Biochemist: What are we starting from?

The target, a DUF551 domain-containing protein from Acinetobacter: MIDSKNPETIEIHGYSTIHKLCKFAADRDMEGCTFTDIVDRALNEINALKAQLAKLDDRWINVQLEEPPLDETVLICWSDSPDVETEKDYMTVDEDLNHYWANFHEDNPSHWMPLPKPPVKEAEGG

The starting design, an 81-residue minibinder: SNPPTPKEIVEEIADQVNAVLEAEDNGEISFEEALEILAQILIEASKNYPDHEIIAFPKADPDAPDDPDSNKLVITVKPKQ

This is the structural model for those sequences.
């Protein structure tokens, strides 16, 4: 008996989410693709962007694990004092070969990261 | 006792989908969270109704692609052969 073979279709309108998804698909030549294919593409791109952003956030390096390059200005912070504004300093060496922070040698920072380079106009890929 | 009809299945899915879309429009969840939940709704529906094929796709009005009211999510349920 084949009386239950009738498909049923429903259309959902009026949500910004659907508009965003339709635009995402159009921008990538995915019109006519299934929701699952388009969402998989969207989530993969979101996860890639999050990974790029996490590299920026994870650039804070624990001084105890890896010291900064000597005589190069870096950003510094204190993890036990998160309300203290980040600063700039450089690590250098004395005549006894001891490493010390040039400006904050009496309040050693816990973490450092390289200074961000200024933006430049280049081809994509950078 | 009676198996669900495609209409009953698609209406159940639509109720769940509408709830997610309203939550995202209200700012209760992010766009990414909405996509994840919507995808999970379709996965679970396919598991719950293995005798039916469930397909969804977004569709835009080519004459008004930037109008949110012209964009729709089309959901179809049909029995498997």
């Amino acid at each position: 008996m084949i009386d239950s073979k009738n498909p049923e279709t429903i259309e959902i309108h009026g949500y910004s989410t659907i508009h965003k998804l339709c635009k995402f698909a159009a921008d990538r030549d995915m019109e006519g693709c299934t929701f699952t294919d388009i969402v998989d593409r969207a989530l993969n791109e979101i996860n890639a962007l999050k990974a790029q952003l996490a590299k920026l956030d994870d650039r804070w390096i624990n001084v105890q694990l890896e010291e900064p390059p000597l005589d190069e200005t870096v950003l510094i912070c204190w993890s036990d004092s998160p309300d203290v504004e980040t600063e700039k300093d450089y690590m250098t060496v004395d005549e006894d070969l001891n490493h010390y922070w040039a400006n904050f040698h009496e309040d050693n920072p816990s973490h450092w990261m390289p200074l961000p380079k200024p933006p430049v106009k280049e081809a994509e890929g950078g | 006792s009676n198996p669900p009809t495609p209409k009953e299945i698609v209406e159940e899915i639509a109720d769940q989908v509408n709830a997610v879309l309203e939550a995202e429009d209200n700012g209760e969840i992010s766009f990414e969270e909405a996509l994840e939940i919507l995808a999970q709704i379709l996965i679970e529906a396919s598991k719950n109704y293995p005798d039916h094929e469930i397909i969804a796709f977004p569709k835009a009005d080519p004459d008004a692609p930037d109008d949110p009211d012209s964009n729709k999510l089309v959901i179809t349920v049909k029995p498997k052969q």

Structural biologist: Every structure and outcome here comes from computational prediction, with no experimental check. The binder's first helix lies along target residues E8 to K20, and its second meets target L21, F35, V39 and L43. Its first strand makes a backbone hydrogen bond to target F35, while its second pairs with the target strand at E8, I10 and I12. This design is the current lead until a mutant outranks it.

Biochemist: What does L35H/T76V do to the binder?

Structural biologist: It ranks far worse. Binder L35, on the second helix, sits against target L21, V39 and L43. Histidine hydrogen-bonds to target T17 but leaves L43, and is probably too polar for this greasy patch. Valine at 76 also cannot keep threonine's hydrogen bond to target T9, so the blame may be shared.

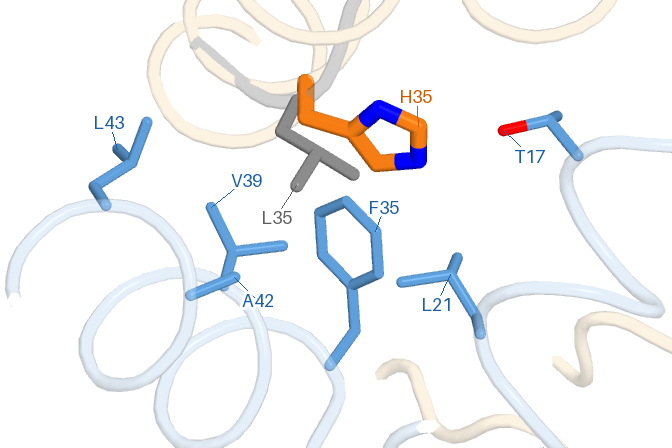
L35H beside target T17, L21, F35, V39 and L43, with the old side chain gray, the new one orange and target residues blue. The close-ups each come from a single predicted structure, whose polar contacts are dashed; the text goes by what most predictions agree on, which may be fewer bonds.

Biochemist: How about E36Q/P68E?

Structural biologist: The ranking hardly moves. Glutamine rests on target L43 as glutamate did, so the charge seems dispensable. In the binder's loop, E68 keeps target H19 and adds S16, to no evident benefit.

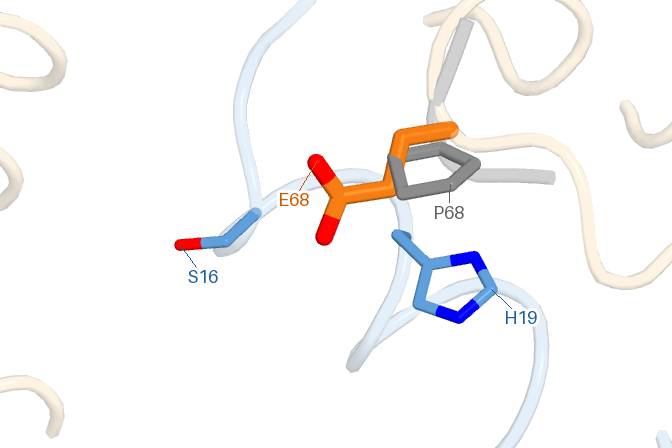
P68E with target S16 and H19.

Biochemist: And N18I/E22K/P68V?

Structural biologist: It ranks about level. Both first-helix swaps give up hydrogen bonds to target Y15, though I18 still touches target I12 and K22 stays on Y15. Binder V68 adds target G14. Either these changes matter little or they cancel.

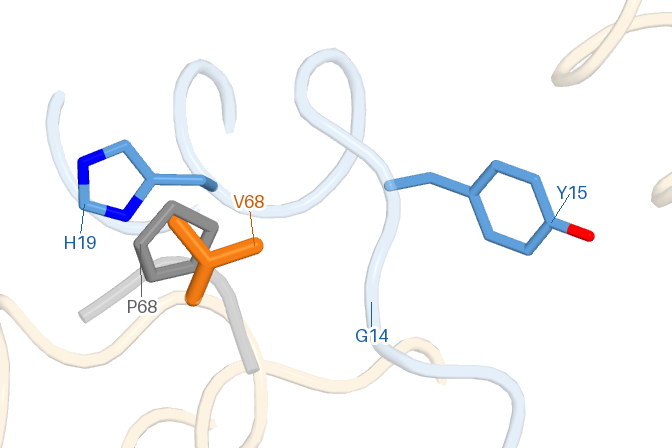
P68V near target G14, Y15 and H19.

Biochemist: What happens with E32A/F57Y/A60R?

Structural biologist: Computed binding is essentially unchanged. Alanine drops binder E32's salt bridge to target K50, and tyrosine loosens the first strand's contact with target T34. Binder R60 forms a salt bridge with target E31, which may compensate.

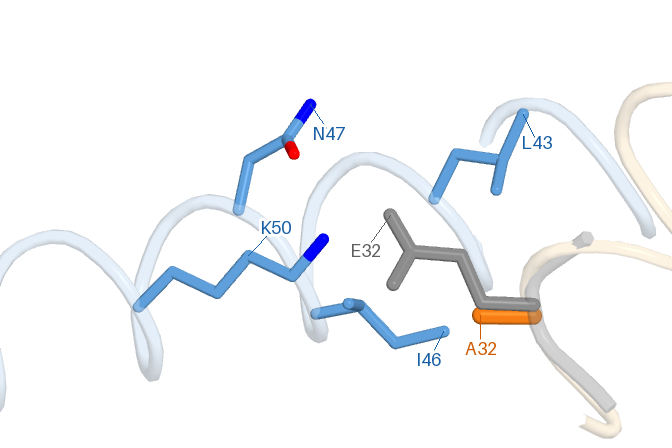
E32A opposite target L43, I46, N47 and K50.

Biochemist: Where does V17K/L21Y/E32V land?

Structural biologist: It ranks lower. Binder L21 nestles among target Y15, T17 and I18. Tyrosine keeps these and reaches I12, yet binder N18 and E22 lose their hydrogen bonds to Y15, perhaps displaced by the ring. Lysine at 17 puts a charge beside hydrophobic target I12, and V32 loses the salt bridge.

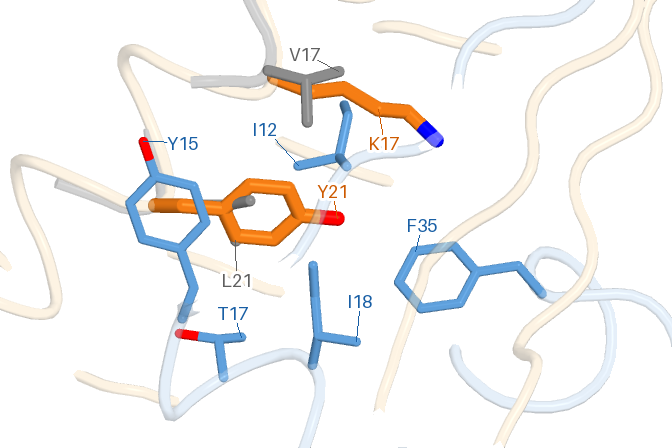
L21Y and V17K among target I12, Y15, T17, I18 and F35.

Biochemist: What about A56W/L73I/V74Y, on the strands?

Structural biologist: That is a predicted loss, which the local contacts don't explain. The backbone bonds survive, binder W56 adds packing on target F35, I73 keeps leucine's partners, and Y74 hydrogen-bonds to target E11. Elsewhere, binder E22 and P68 lose target Y15 and H19, so the new shapes may shift the fit.

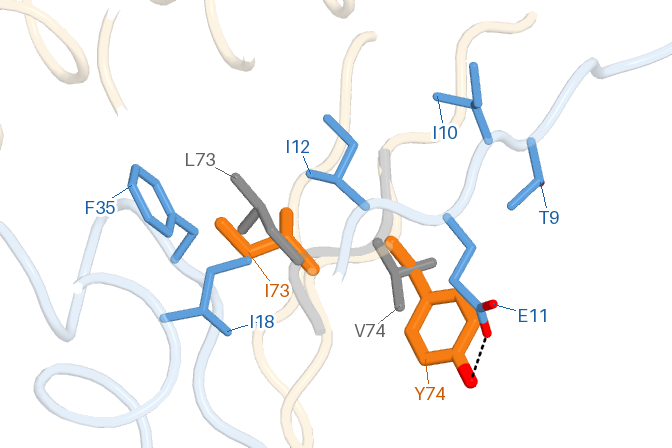
L73I and V74Y with target T9 to I12, I18 and F35.

Biochemist: And E32A/A34L/L35R?

Structural biologist: The modelled interaction gets much weaker. Binder L34 picks up target T17, but A32 loses target I46 and K50, and R35 abandons L21, V39 and L43, only grazing F35. As with histidine, the likely problem is a polar side chain facing a hydrophobic surface.

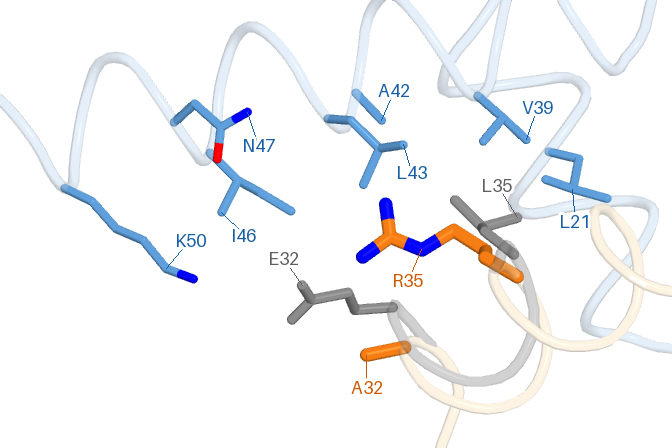
L35R and E32A facing target L21, V39, L43, I46 and K50.

Biochemist: What comes of V77P/K78Q/P79K?

Structural biologist: It ranks worse. Proline has no amide hydrogen to donate, and binder V77's backbone bond to target E8 disappears. Positions 78 and 79 also let go of target P7 and K5, suggesting that the end of the strand peels away.

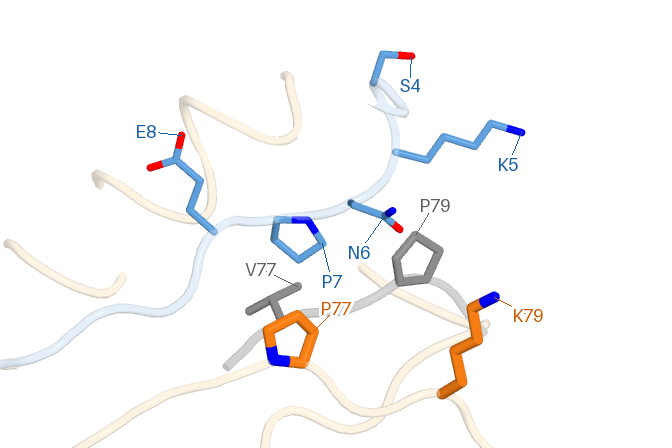
V77P and P79K along target S4 to E8.

Biochemist: How does L21V/E22K/D25N fare?

Structural biologist: Computed binding goes down. The shorter valine no longer reaches target I18, while binder K22 and N25 lose the hydrogen bonds to target Y15 and S16. E22K appeared earlier in a neutral mutant, so I suspect the other swaps more.

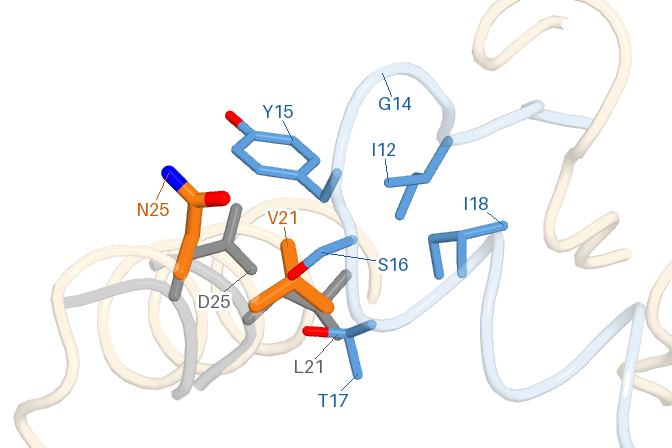
L21V and D25N beside target I12 and G14 to I18.

Biochemist: And E24L/F31D/P58Y?

Structural biologist: There is a large predicted loss. Binder L24 cannot keep the hydrogen bond to target T17 or the salt bridge to K20, and D31 loses phenylalanine's packing on those same residues. Binder Y58 reaches target C22, A25 and E31 but leaves F35. Stripping the contacts around T17 and K20 plausibly hurts, though no swap is isolated.

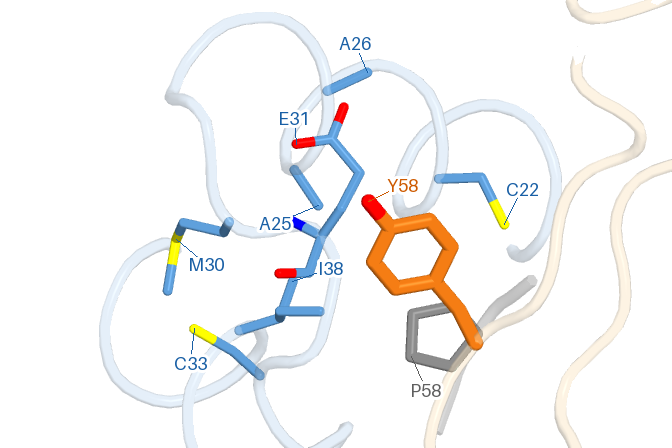
P58Y amid target C22, A25, E31 and I38.

Biochemist: What about D25S/F57Y/K78R?

Structural biologist: It holds about the same rank. Tyrosine keeps target T34 and arginine keeps target P7, both conservative swaps. Serine loses binder D25's hydrogen bond to target S16, apparently at little cost.

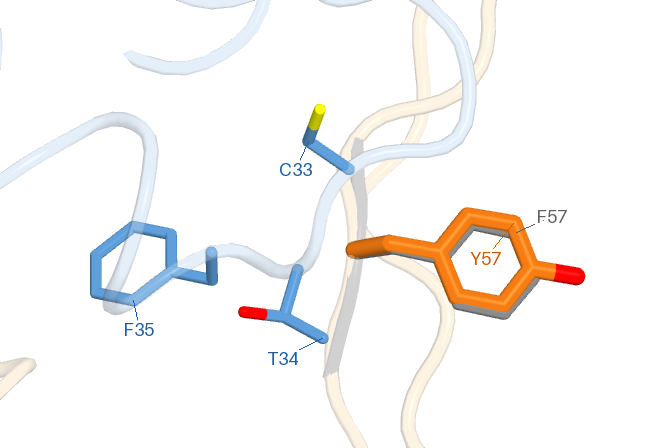
F57Y by target C33, T34 and F35.

Biochemist: And E32Q/P68M?

Structural biologist: No real change is predicted. Glutamine stays on target I46 and trades the salt bridge for hydrogen bonds to N47 and K50, a reasonable polar substitute. Binder M68 touches target S16 and H19, as glutamate did.

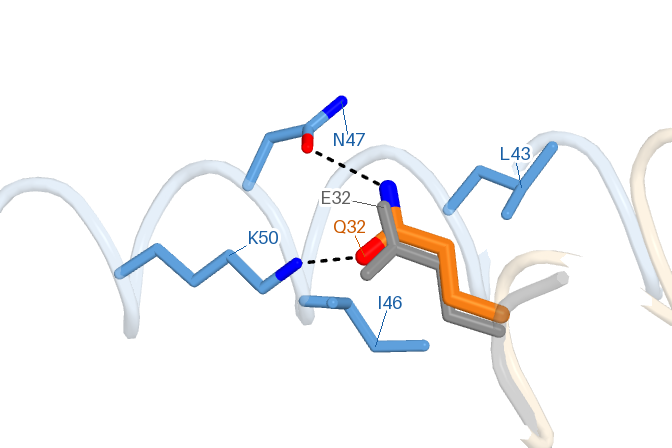
E32Q with target L43, I46, N47 and K50.

Biochemist: What does A60H/I75V/V77P give?

Structural biologist: The modelled interaction gets weaker. Binder H60 exchanges target C22 for a hydrogen bond to E31, and V75 preserves the contacts with target I10. Proline at 77 again removes the backbone bond to target E8, making it the likeliest cause.

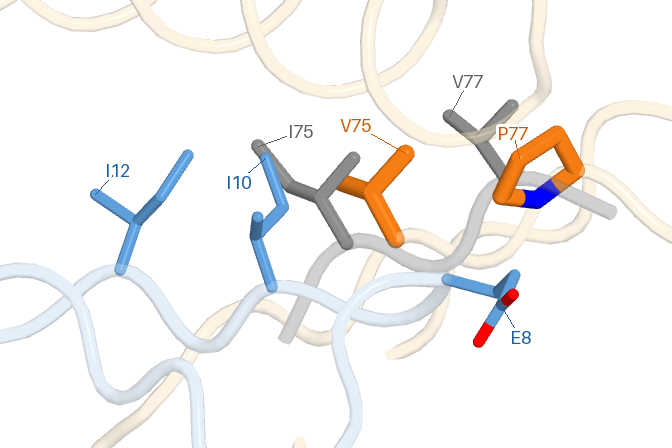
I75V and V77P against target E8, I10 and I12.

Biochemist: How about E32V/D69I/L73F?

Structural biologist: It ranks alongside the current lead. Binder F73 keeps the backbone bond to target I12 and the packing on I18 and F35, and adds L21, so a ring seems to fit. Position 69 remains at the fringe. V32 lacks the salt bridge to target K50, again suggesting that it is optional.

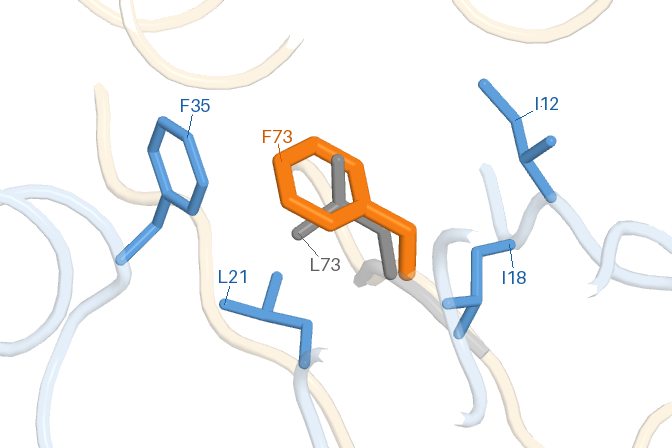
L73F among target I12, I18, L21 and F35.

Biochemist: And N18V/D25L/K78M?

Structural biologist: Computed binding stays about where it is. Binder V18 keeps target I12 without the hydrogen bond to Y15, L25 loses target S16, and M78 rests on target P7 as lysine did. None of these polar groups looks essential.

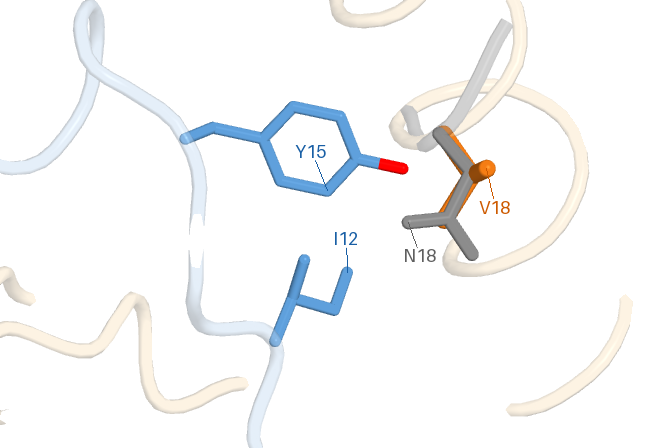
N18V next to target I12 and Y15.

Biochemist: What happens with P68V/N71T/K78M?

Structural biologist: It ranks better and becomes the current lead. At the start of the second strand, N71 hydrogen-bonded to target H19. Threonine still packs on H19 and C22 and instead makes a backbone bond to target G14, apparently extending the strand pairing. Binder V68 covers target G14, Y15 and H19, M78 keeps P7, and the first strand gains contacts with target G32, T34 and F35. P68V and K78M each appeared in neutral mutants, which points toward strand-friendly threonine, though it may need the combination.

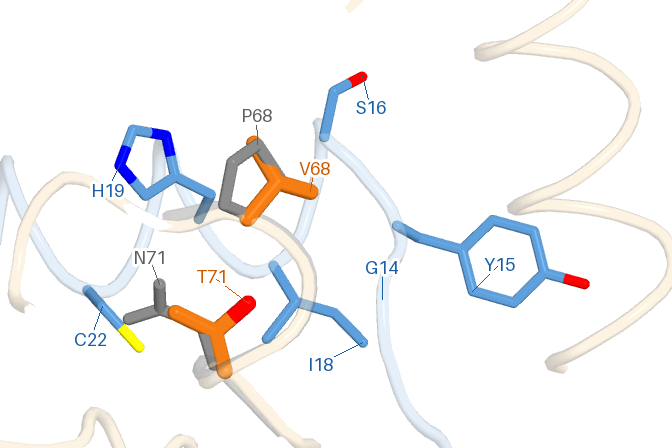
N71T and P68V around target G14, Y15, H19 and C22.

Biochemist: On that background, what about D25S/E32G/I75V?

Structural biologist: It ranks below the current lead. Binder S25 loses target Y15 and S16, G32 loses I46 and K50, and V75 keeps its backbone bond to I10. Other swaps at 32 were tolerated, but glycine may loosen the helix, which would fit binder L35 slipping off target L43.

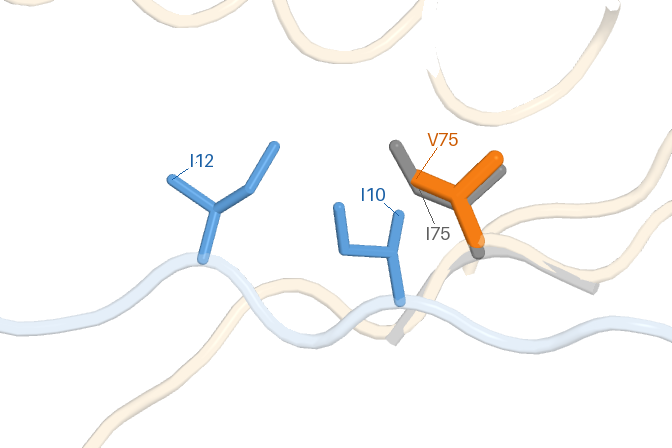
I75V beside target I10 and I12.

Biochemist: And N18S/L42F?

Structural biologist: That is a predicted gain, and both swaps join the current lead. On the second helix, leucine touched target F35, while phenylalanine reaches T36 as well. Binder S18 only brushes target I12 and Y15, but binder V10 and E11 gain contacts with target E8 and I10. The ring may fill space better, or serine may let the first helix settle; their effects cannot be separated.

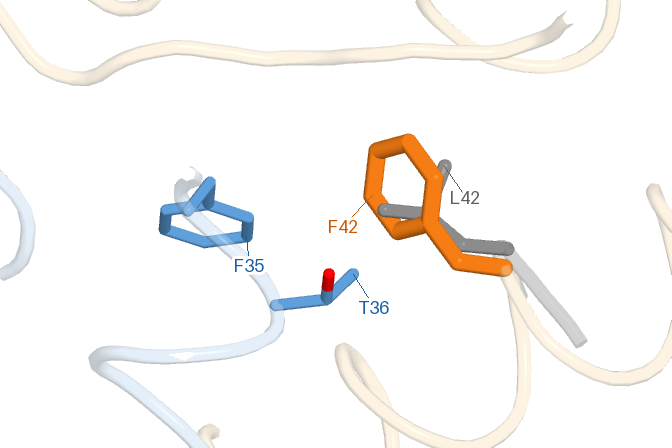
L42F against target F35 and T36.

Biochemist: What about A14G/K59I/P79V?

Structural biologist: The rank is much the same, so the current lead stays. Glycine loses most of alanine's contact with target I10, though binder I75 now packs there. Binder I59 merely grazes target C22, as lysine did, and V79 keeps target K5.

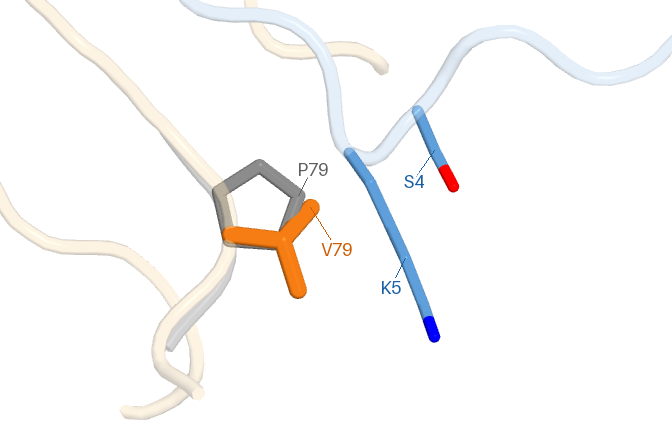
P79V near target S4 and K5.

Biochemist: Which design is best overall?

Structural biologist: The one carrying N18S/L42F/P68V/N71T/K78M. It ranks far better than the start, and its interface is predicted with confidence.

Its sequence: SNPPTPKEIVEEIADQVSAVLEAEDNGEISFEEALEILAQIFIEASKNYPDHEIIAFPKADPDAPDDVDSTKLVITVMPKQ

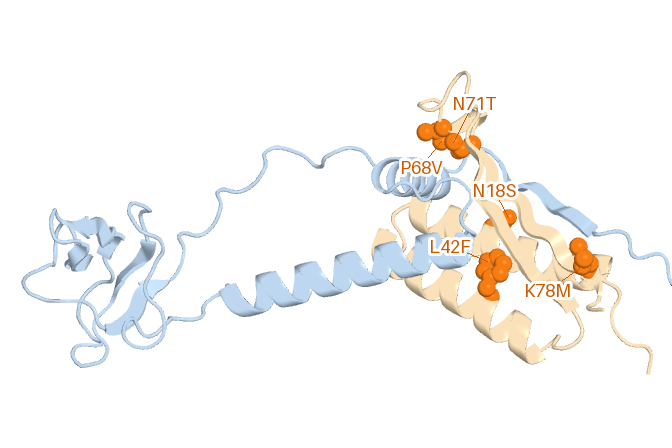
The final complex, with the target pale blue, the binder pale orange and side chains that differ from the start as orange spheres.

Biochemist: So what does this target want from a binder?

Structural biologist: The predictions favor strand pairing backed by hydrophobic packing, although every mutant combines swaps, so single positions are inferences. Binder residues 71, 73, 75 and 77 should make backbone bonds to target G14, I12, I10 and E8, with threonine at 71 and a large hydrophobic side chain at 73. Leucine suits binder 35, against target L21, V39 and L43, and binder 21, against Y15, T17 and I18. Target F35 is best surrounded by nonpolar residues, here binder L38, F42, A56 and P58, while binder E24 and F31 are worth keeping for target T17 and K20.

Binder positions 18, 25, 32, 68 and 78 accept varied chemistry. The predictions argue against polar or charged residues at 35, proline at 77 and, more tentatively, glycine at 32 or resizing leucine 21.